# Fitting a minibinder to a TfoX N-terminal domain

A phenylalanine sits on a loop of the target, offering its aromatic ring as a handhold. Methionines, a tryptophan and several basic residues fill out the site. The target is a TfoX N-terminal domain-containing protein from the Terrabacteria group, and the binder is a helical design of 85 residues.

Target sequence: MRTPLPHPDLLERIRAELAAEPSTMEKAMFGVRCFMVNDKLVVGARKNGDLLVRVPAERHDELLDQPGASQSEMGAGRSMGPGWISVAAQALDTDEALAYWVEIALDHNRRITGAHS

Starting binder: RRERKEDVLARVLGLMMDVYGVDDVQRVAREHGADDDNLEDFVEKAADSEELIEYYARRLRRLIERKGSERARRLLRELEEAVRQ

Computed backbone of the complex, before any changes:
């Protein structure tokens, strides 16, 4: 039986997924450890272990159908609107699941910052 | 059914973070004495501040003017309606 540990450090897993990105930066903003690429947020680690993901607004509704995805909120059920998705920690157990979301965020980041290729 | 100011402002702030950056929203929160470790606190403070409501209404108008943002247009209408209540 696997010994329960504190949840694997989501921060280290995000760092690994972003290791090839040349301009990654971390900032704590509003209680979220935000990972910035090209000075814009791509993902954040929430205190509860969930992943905050910045996605294209036009894909928001489709991406809500993914396992563990929900509308990001500012407490008390207050929606942040399209473009902000929270992914439950339980849906991120595999590196493939985490990479899925990080790639969407990076692709969006490249589009909105003018970084291409 | 009418939305409360804080419900509309949460969506407005989501748009502001998307367009101007989370760090820009954090800067404004700090300038108005909000707990910048707690986004819910800022939403509630903004809902009680005519100054912050007008500040974000102006930013929504700019997005309508510069980018033709349908989302900003809808949010501005919703914000104005919530304020009238």
């Amino acid at each position: 039986m696997r010994t329960p540990l504190p949840h694997p450090d989501l921060l280290e897993r995000i760092r690994a997924e972003l290791a090839a990105e040349p301009s990654t930066m971390e900032k704590a903003m509003f209680g979220v450890r935000c990972f910035m690429v090209n000075d814009k947020l791509v993902v954040g680690a929430r205190k509860n272990g969930d992943l905050l993901v910045r996605v294209p607004a036009e894909r928001h509704d489709e991406l809500l159908d993914q396992p563990g995805a929900s509308q990001s909120e500012m407490g008390a059920g207050r929606s942040m609107g399209p473009g902000w998705i929270s992914v439950a920690a339980q849906a991120l157990d595999t590196d493939e699941a985490l990479a899925y979301w990080v790639e969407i965020a990076l692709d969006h980041n490249r589009r909105i910052t003018g970084a291409h290729s | 059914r009418r939305e409360r100011k804080e419900d509309v402002l949460a969506r407005v702030l989501g748009l502001m973070m998307d367009v101007y950056g989370v760090d820009d929203v954090q800067r404004v929160a700090r300038e108005h004495g909000a707990d910048d470790d707690n986004l819910e606190d800022f939403v509630e403070k903004a809902a009680d501040s005519e100054e912050l409501i007008e500040y974000y209404a102006r930013r929504l108008r700019r997005l309508i003017e510069r980018k033709g943002s349908e989302r900003a247009r809808r949010l501005l209408r919703e914000l104005e309606e919530a304020v009238r209540q």

At the start, binder helix 1 lies against the target's M74, R78 and W84, while helices 2 and 3 gather around that phenylalanine, F30. All structures and binding outcomes here come from computation, not measurement.

Each variant is compared with the template, the best design so far, and its replacements carry forward only if it becomes the new template. Replaced residues always belong to the binder.

## R71Q

In helix 5, R71 hydrogen-bonds to the backbone of the target's P82. Can glutamine stand in? The replacement is computed to be strongly unfavorable. Q71 only grazes target A57 and P82, and binder A10 and V43 lose contact with target M74. Arginine's reach probably helps keep the binder seated.

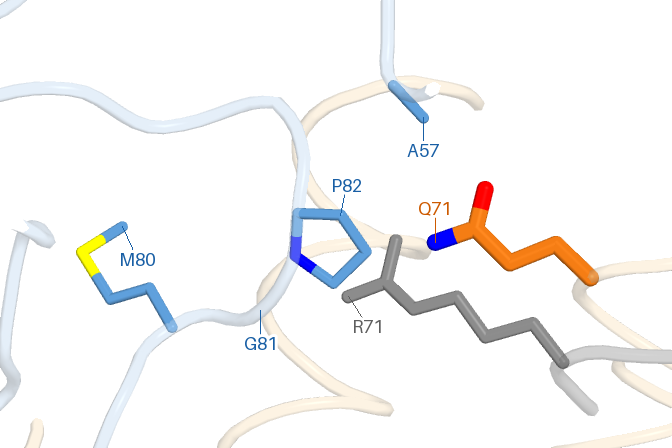
R71Q, with the old side chain gray, the new one orange, and target A57, M80, G81 and P82 blue. In every panel, a dashed line is a polar contact in that particular model; some don't hold up in repeat predictions, and the text doesn't count them.

## L39K

L39, in helix 3, rests against the target's F30 and M74. What does lysine do here? It is computed to be about neutral. K39 keeps both contacts, although its charge approaches the similarly positive target R46. Its hydrocarbon stem may substitute for leucine.

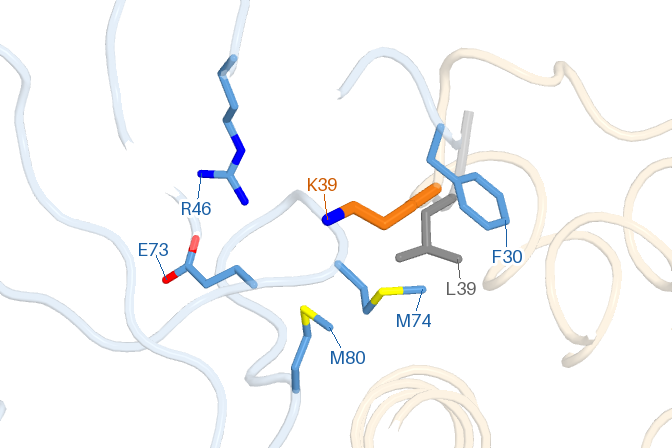
L39K beside target F30, R46 and M74.

## R11H

R11, in helix 1, leans on the target's G81. How does histidine compare? This variant is computed to be unfavorable. H11 still touches G81, and binder E6 gains a salt bridge to target R78, so the contacts do not explain the decline.

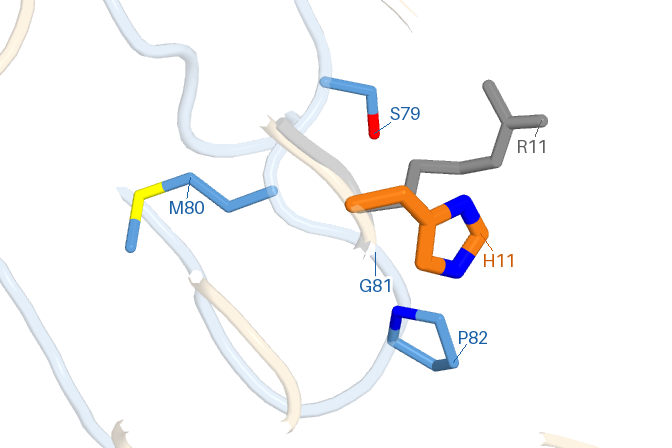
R11H beside target S79, M80, G81 and P82.

## L39P

What if proline takes over from L39 against the target's F30 and M74? The computed outcome is essentially unchanged. P39 touches both, though binder A10 loses M74. Proline often fits near the beginning of a helix, which may explain the tolerance.

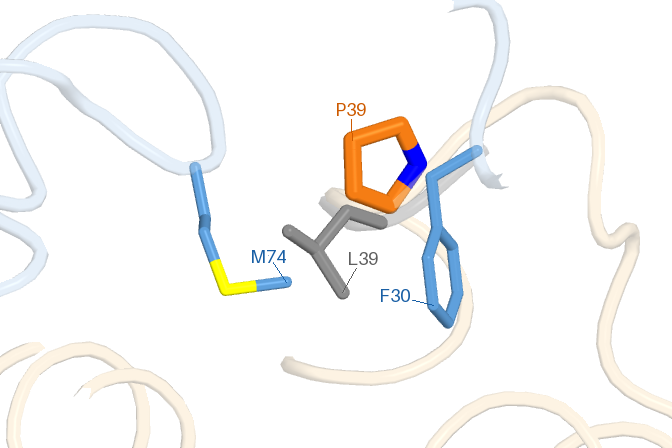
L39P with target F30 and M74.

## Q26D

Q26, in helix 2, lies against the target's M29 and F30. What happens with a shorter, acidic side chain? Aspartate is computed to be favorable, and this variant becomes the template. D26 keeps the same partners, while binder R11 loses its contact with target G81. The contacts offer no clear explanation, though negative charge may suit the nearby target K27.

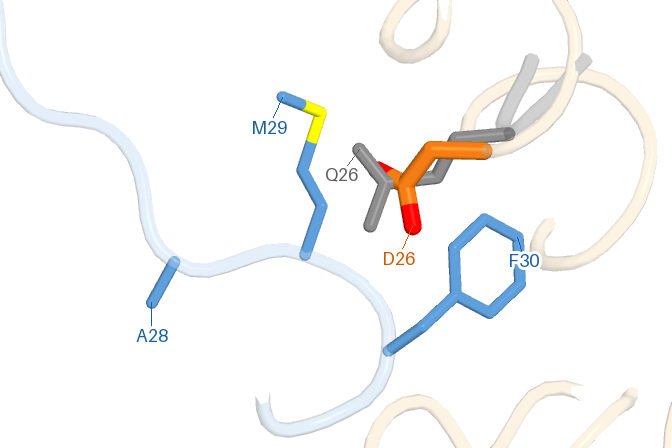
Q26D near target A28, M29 and F30.

## D37V

In the loop before helix 3, D37 forms a salt bridge with the target's K47. How does nonpolar valine fare? It is computed to be favorable and joins Q26D in the template. V37 and binder F42 now both touch target F30, while binder E6 pairs with target R78. The K47 bridge goes, as does binder D36's backbone hydrogen bond to F30. Better burial of the ring plausibly outweighs these losses.

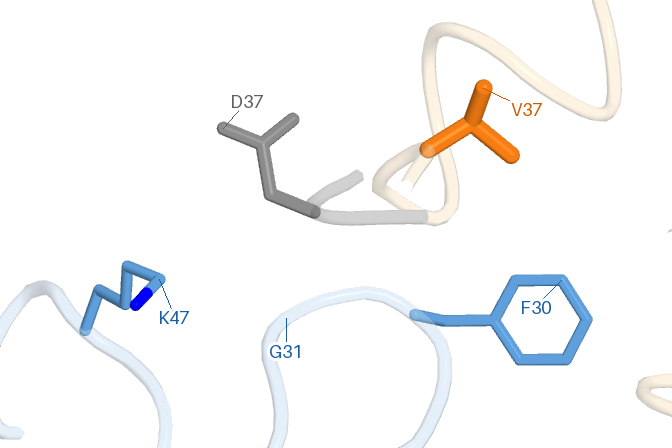
D37V with target F30, G31 and K47.

## D7Q

D7, in helix 1, just brushes the target's R78. Does removing its charge matter? The replacement is computed to be roughly neutral. Q7 skims target G77, R78 and S79, apparently too peripheral to contribute much. Binder L39 also gains a backbone hydrogen bond with target F30.

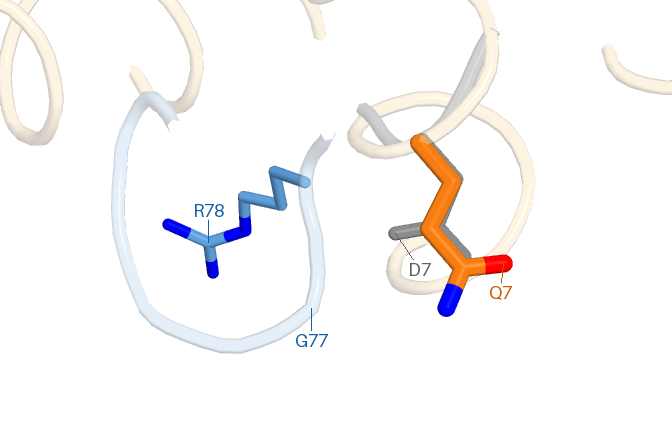
D7Q near target G77 and R78.

## G14W

G14, in helix 1, hydrogen-bonds through its backbone to the target's W84. What follows when the smallest residue becomes the largest? The result is computed to be strongly unfavorable. The binder adopts a different pose, with W14 against a hydrophobic patch that includes target M29, F30, M74 and W84. The original arrangement probably has no room for the ring.

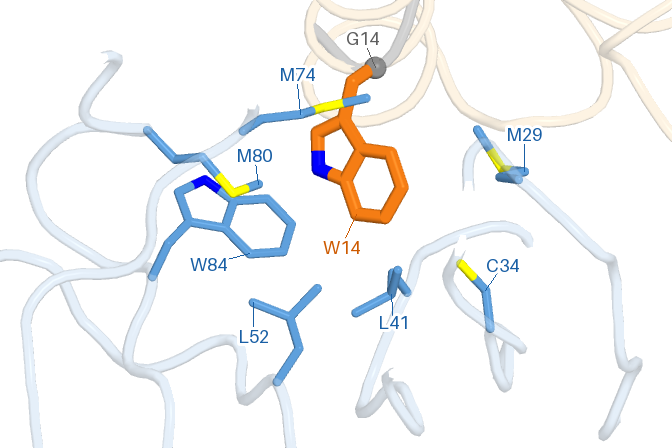
G14W, with the old binder laid onto the new pose, among target M29, L41, M74 and W84.

## N38A and L39Y

Loop residue N38 lightly touches the target's F30 and G31, while L39 contacts F30 and M74. How do alanine and tyrosine perform together? The pair is computed to be highly unfavorable. Y39 keeps leucine's partners and A38 grazes F30, but binder M17 and V37 lose that ring. Tyrosine may crowd its neighbors, although the effects of the two replacements cannot be separated.

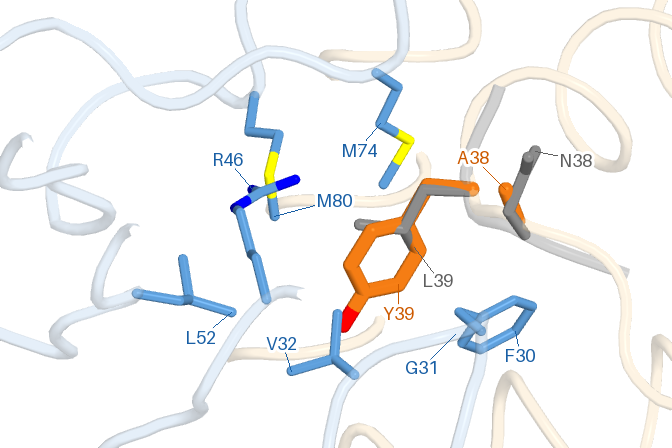
N38A and L39Y around target F30, G31 and M74.

## D18Q and F42Y

D18, in helix 1, holds the target's R54 through a salt bridge and a backbone hydrogen bond, and F42, in helix 3, touches target F30. What do glutamine and tyrosine bring? Together they are computed to be favorable, and both enter the template.

Q18 gives up the salt bridge but keeps the backbone bond, lies against target R54 and W84, and hydrogen-bonds to the backbone of target P82. Y42 stays on F30, which gains a backbone hydrogen bond with binder L39. Glutamine's extra reach and ability to donate hydrogen bonds may help, but neither replacement can take sole credit.

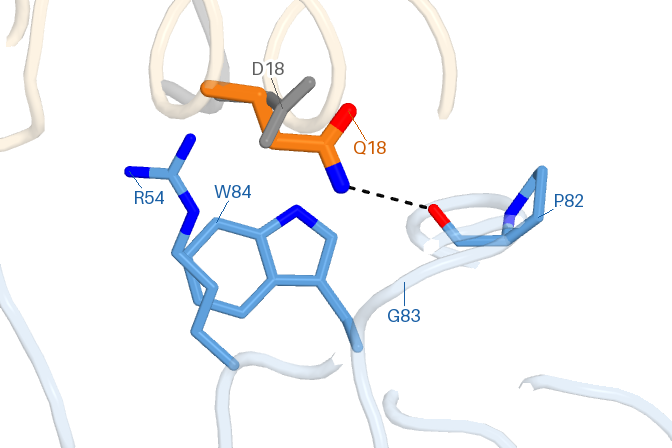
D18Q with target R54, P82, G83 and W84.

## R11Y and Q18E

R11 now shares a backbone hydrogen bond with the target's S79, and Q18 engages target R54, P82 and W84. What about tyrosine and glutamate in their places? This combination is computed to be unfavorable. Y11 keeps the bond and touches target S79, G81 and P82, but E18 retains only its packing against R54. Glutamate cannot donate glutamine's side-chain hydrogen bond, a plausible cost, though losing R11 may also matter.

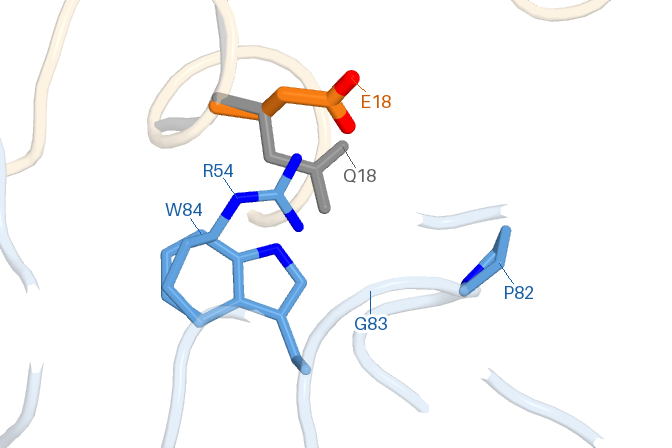
Q18E with target R54, P82, G83 and W84.

## D26E

D26 sits against the target's M29 and F30. Does lengthening it change anything? The effect is computed to be about neutral. E26 keeps both contacts and forms a salt bridge with target K27, but binder R30 also ends up near that lysine. Attraction and repulsion may cancel, or either acid may simply suffice.

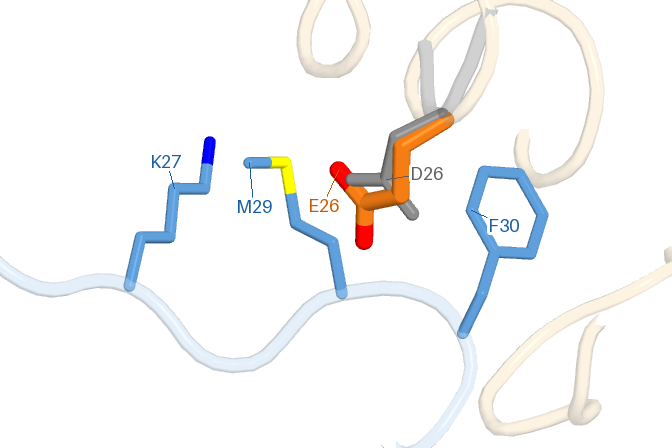
D26E beside target K27, M29 and F30.

## G14V

Can valine replace G14, whose backbone bonds to the target's W84? It is computed to be strongly unfavorable. V14 touches target M80, but the W84 bond disappears, along with helix 1 contacts to target M74, R78 and S79. The branched side chain likely props the helix away from the surface.

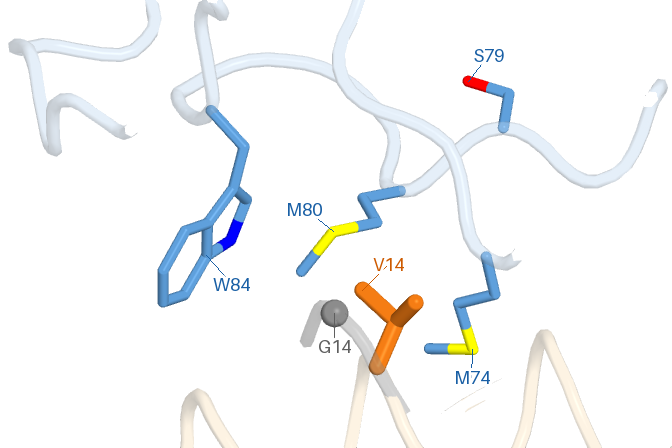
G14V among target M74, S79, M80 and W84.

## E6A

E6, in helix 1, rests on the target's R78. What does trimming it to alanine do? Little changes in the computed outcome. A6 still touches R78, which gains a salt bridge with binder D7 and loses one with binder E40. The arginine seems able to trade acidic partners.

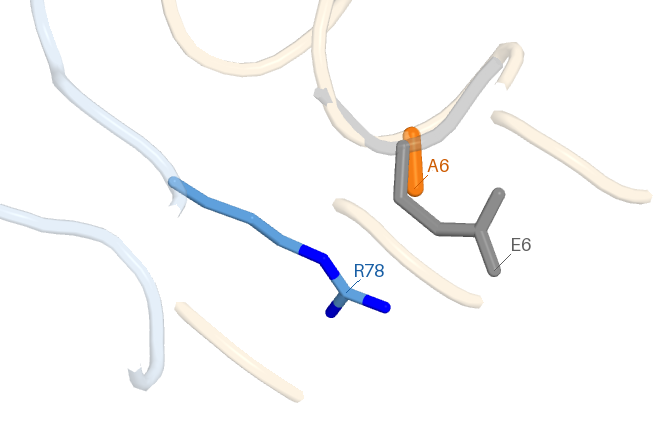
E6A next to target R78.

## E6W and E40V

E6 touches the target's R78, while E40, in helix 3, forms a salt bridge with it and contacts target M74 and G75. What if both become hydrophobic? The variant is computed to be very unfavorable. The binder docks differently, with W6 near target M25, M29 and M36 and hydrogen-bonded to target D39, and V40 against target L41 and W84. Lost charge, added bulk or both may undermine the original pose.

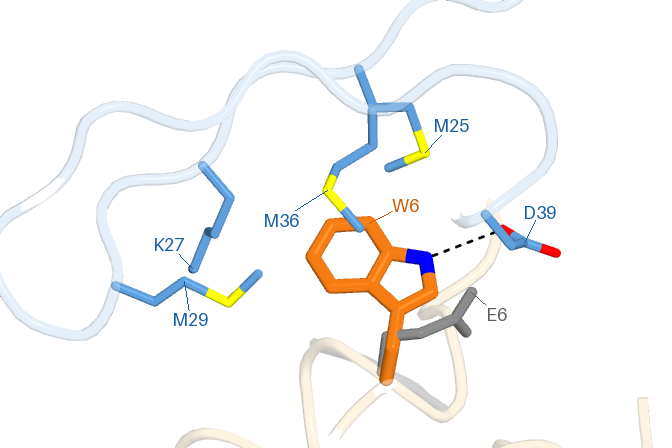
E6W, with the old binder laid onto the new pose, among target M25, K27, M29, M36 and D39.

## G14N and L39H

G14 bonds to the target's W84, and L39 touches target M74 and F30, sharing a backbone hydrogen bond with the latter. How do polar side chains fare at these positions? They are computed to be strongly unfavorable. No reliable binding arrangement emerges, so there are no new contacts to interpret. Losing glycine is a reasonable suspect, but histidine may contribute.

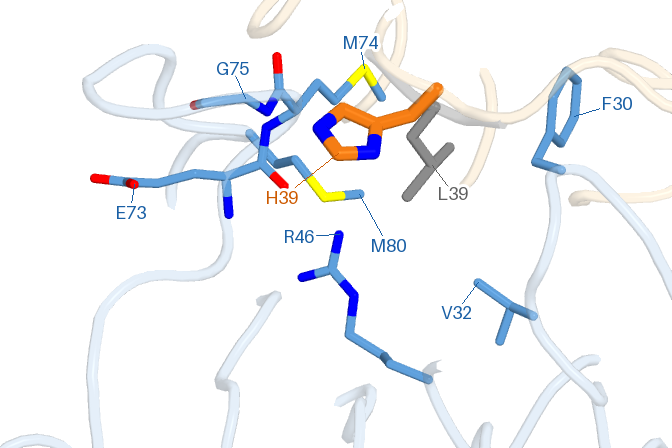
L39H, with the variant laid onto the earlier design's pose, near target F30, R46 and M74.

## A10L and D26A

A10, in helix 1, meets the target's M74 and R78, and D26 meets target M29 and F30. What comes of enlarging one and shrinking the other? The pair is computed to be unfavorable. A26 keeps its partners and L10 adds target S79 and M80, but binder L13 and M17 lose M74. Leucine may displace its neighbors, and removing the charge at position 26 may also cost something.

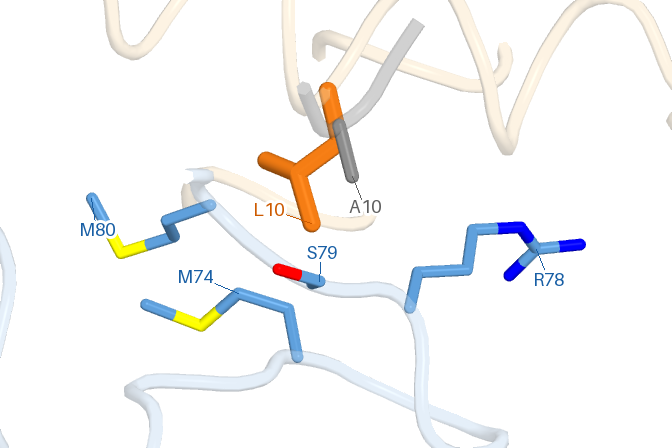
A10L among target M74, R78, S79 and M80.

## G14M

Would flexible methionine fit where G14 bonds to the target's W84? This replacement is computed to be highly unfavorable. M14 touches target M74, M80 and W84, but the backbone bond is lost, and binder E6, R11 and L13 all give up contacts. Even a pliable side chain appears to obstruct the helix's close approach.

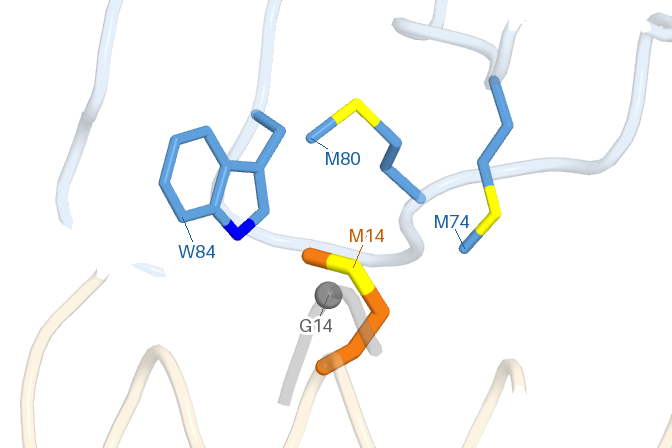
G14M with target M74, M80 and W84.

## V43R

V43, in helix 3, makes a nonpolar contact with the target's M74. How does arginine behave there? It is computed to be unfavorable by a wide margin. R43 leaves M74 and lies against target R78, while binder M17 loses target F30. Exchanging a hydrophobic contact for adjacent positive charges probably unsettles the interface.

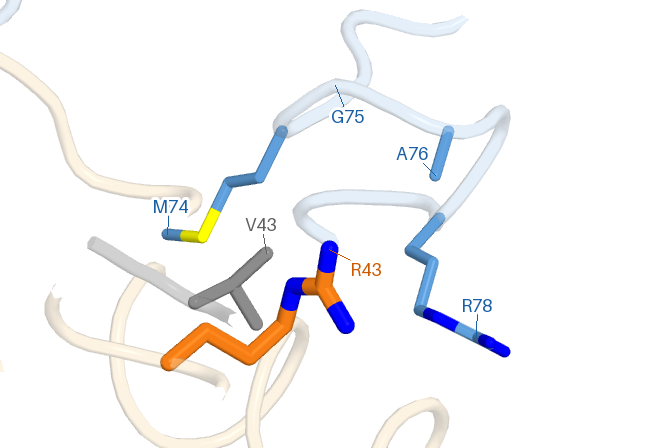
V43R near target M74, G75, A76 and R78.

## The design with D18Q, Q26D, D37V and F42Y

The best design carries these four replacements. It is computed to be far more favorable than the starting binder, and its interface is predicted with confidence.

Final binder: RRERKEDVLARVLGLMMQVYGVDDVDRVAREHGADDVNLEDYVEKAADSEELIEYYARRLRRLIERKGSERARRLLRELEEAVRQ

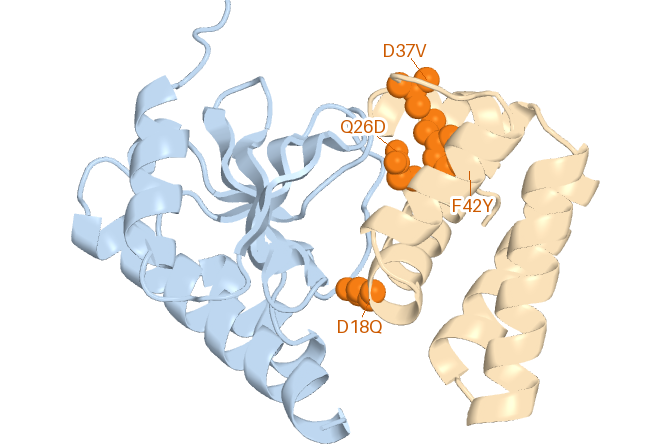
The final complex, with the target pale blue, the binder pale orange and the replaced side chains as orange spheres.

## What this target wants

The predictions favor a largely hydrophobic enclosure for the target's F30, built from binder M17, V22, V25, A29, V37, L39 and Y42. At its rim, binder position 26 does best with an acid of either length. Position 39 tolerates lysine or proline, whereas aromatic residues there appear only in unfavorable pairs.

Along helix 1, they favor a close fit. Glycine at 14 outperforms every alternative tried, and binder A10, L13 and M17 join V43 of helix 3 in covering target M74. The preferred polar residues are glutamine at 18, tested alongside Y42, and arginines at 11 and 71, with the acids at 40 and 44 retained opposite target R78.

The changes to avoid, by these predictions, are a side chain at binder position 14, a positive charge at 43, and hydrophobic replacements at 6 and 40 together. Extra contacts from a larger residue seem to offer little when its neighbors lose theirs.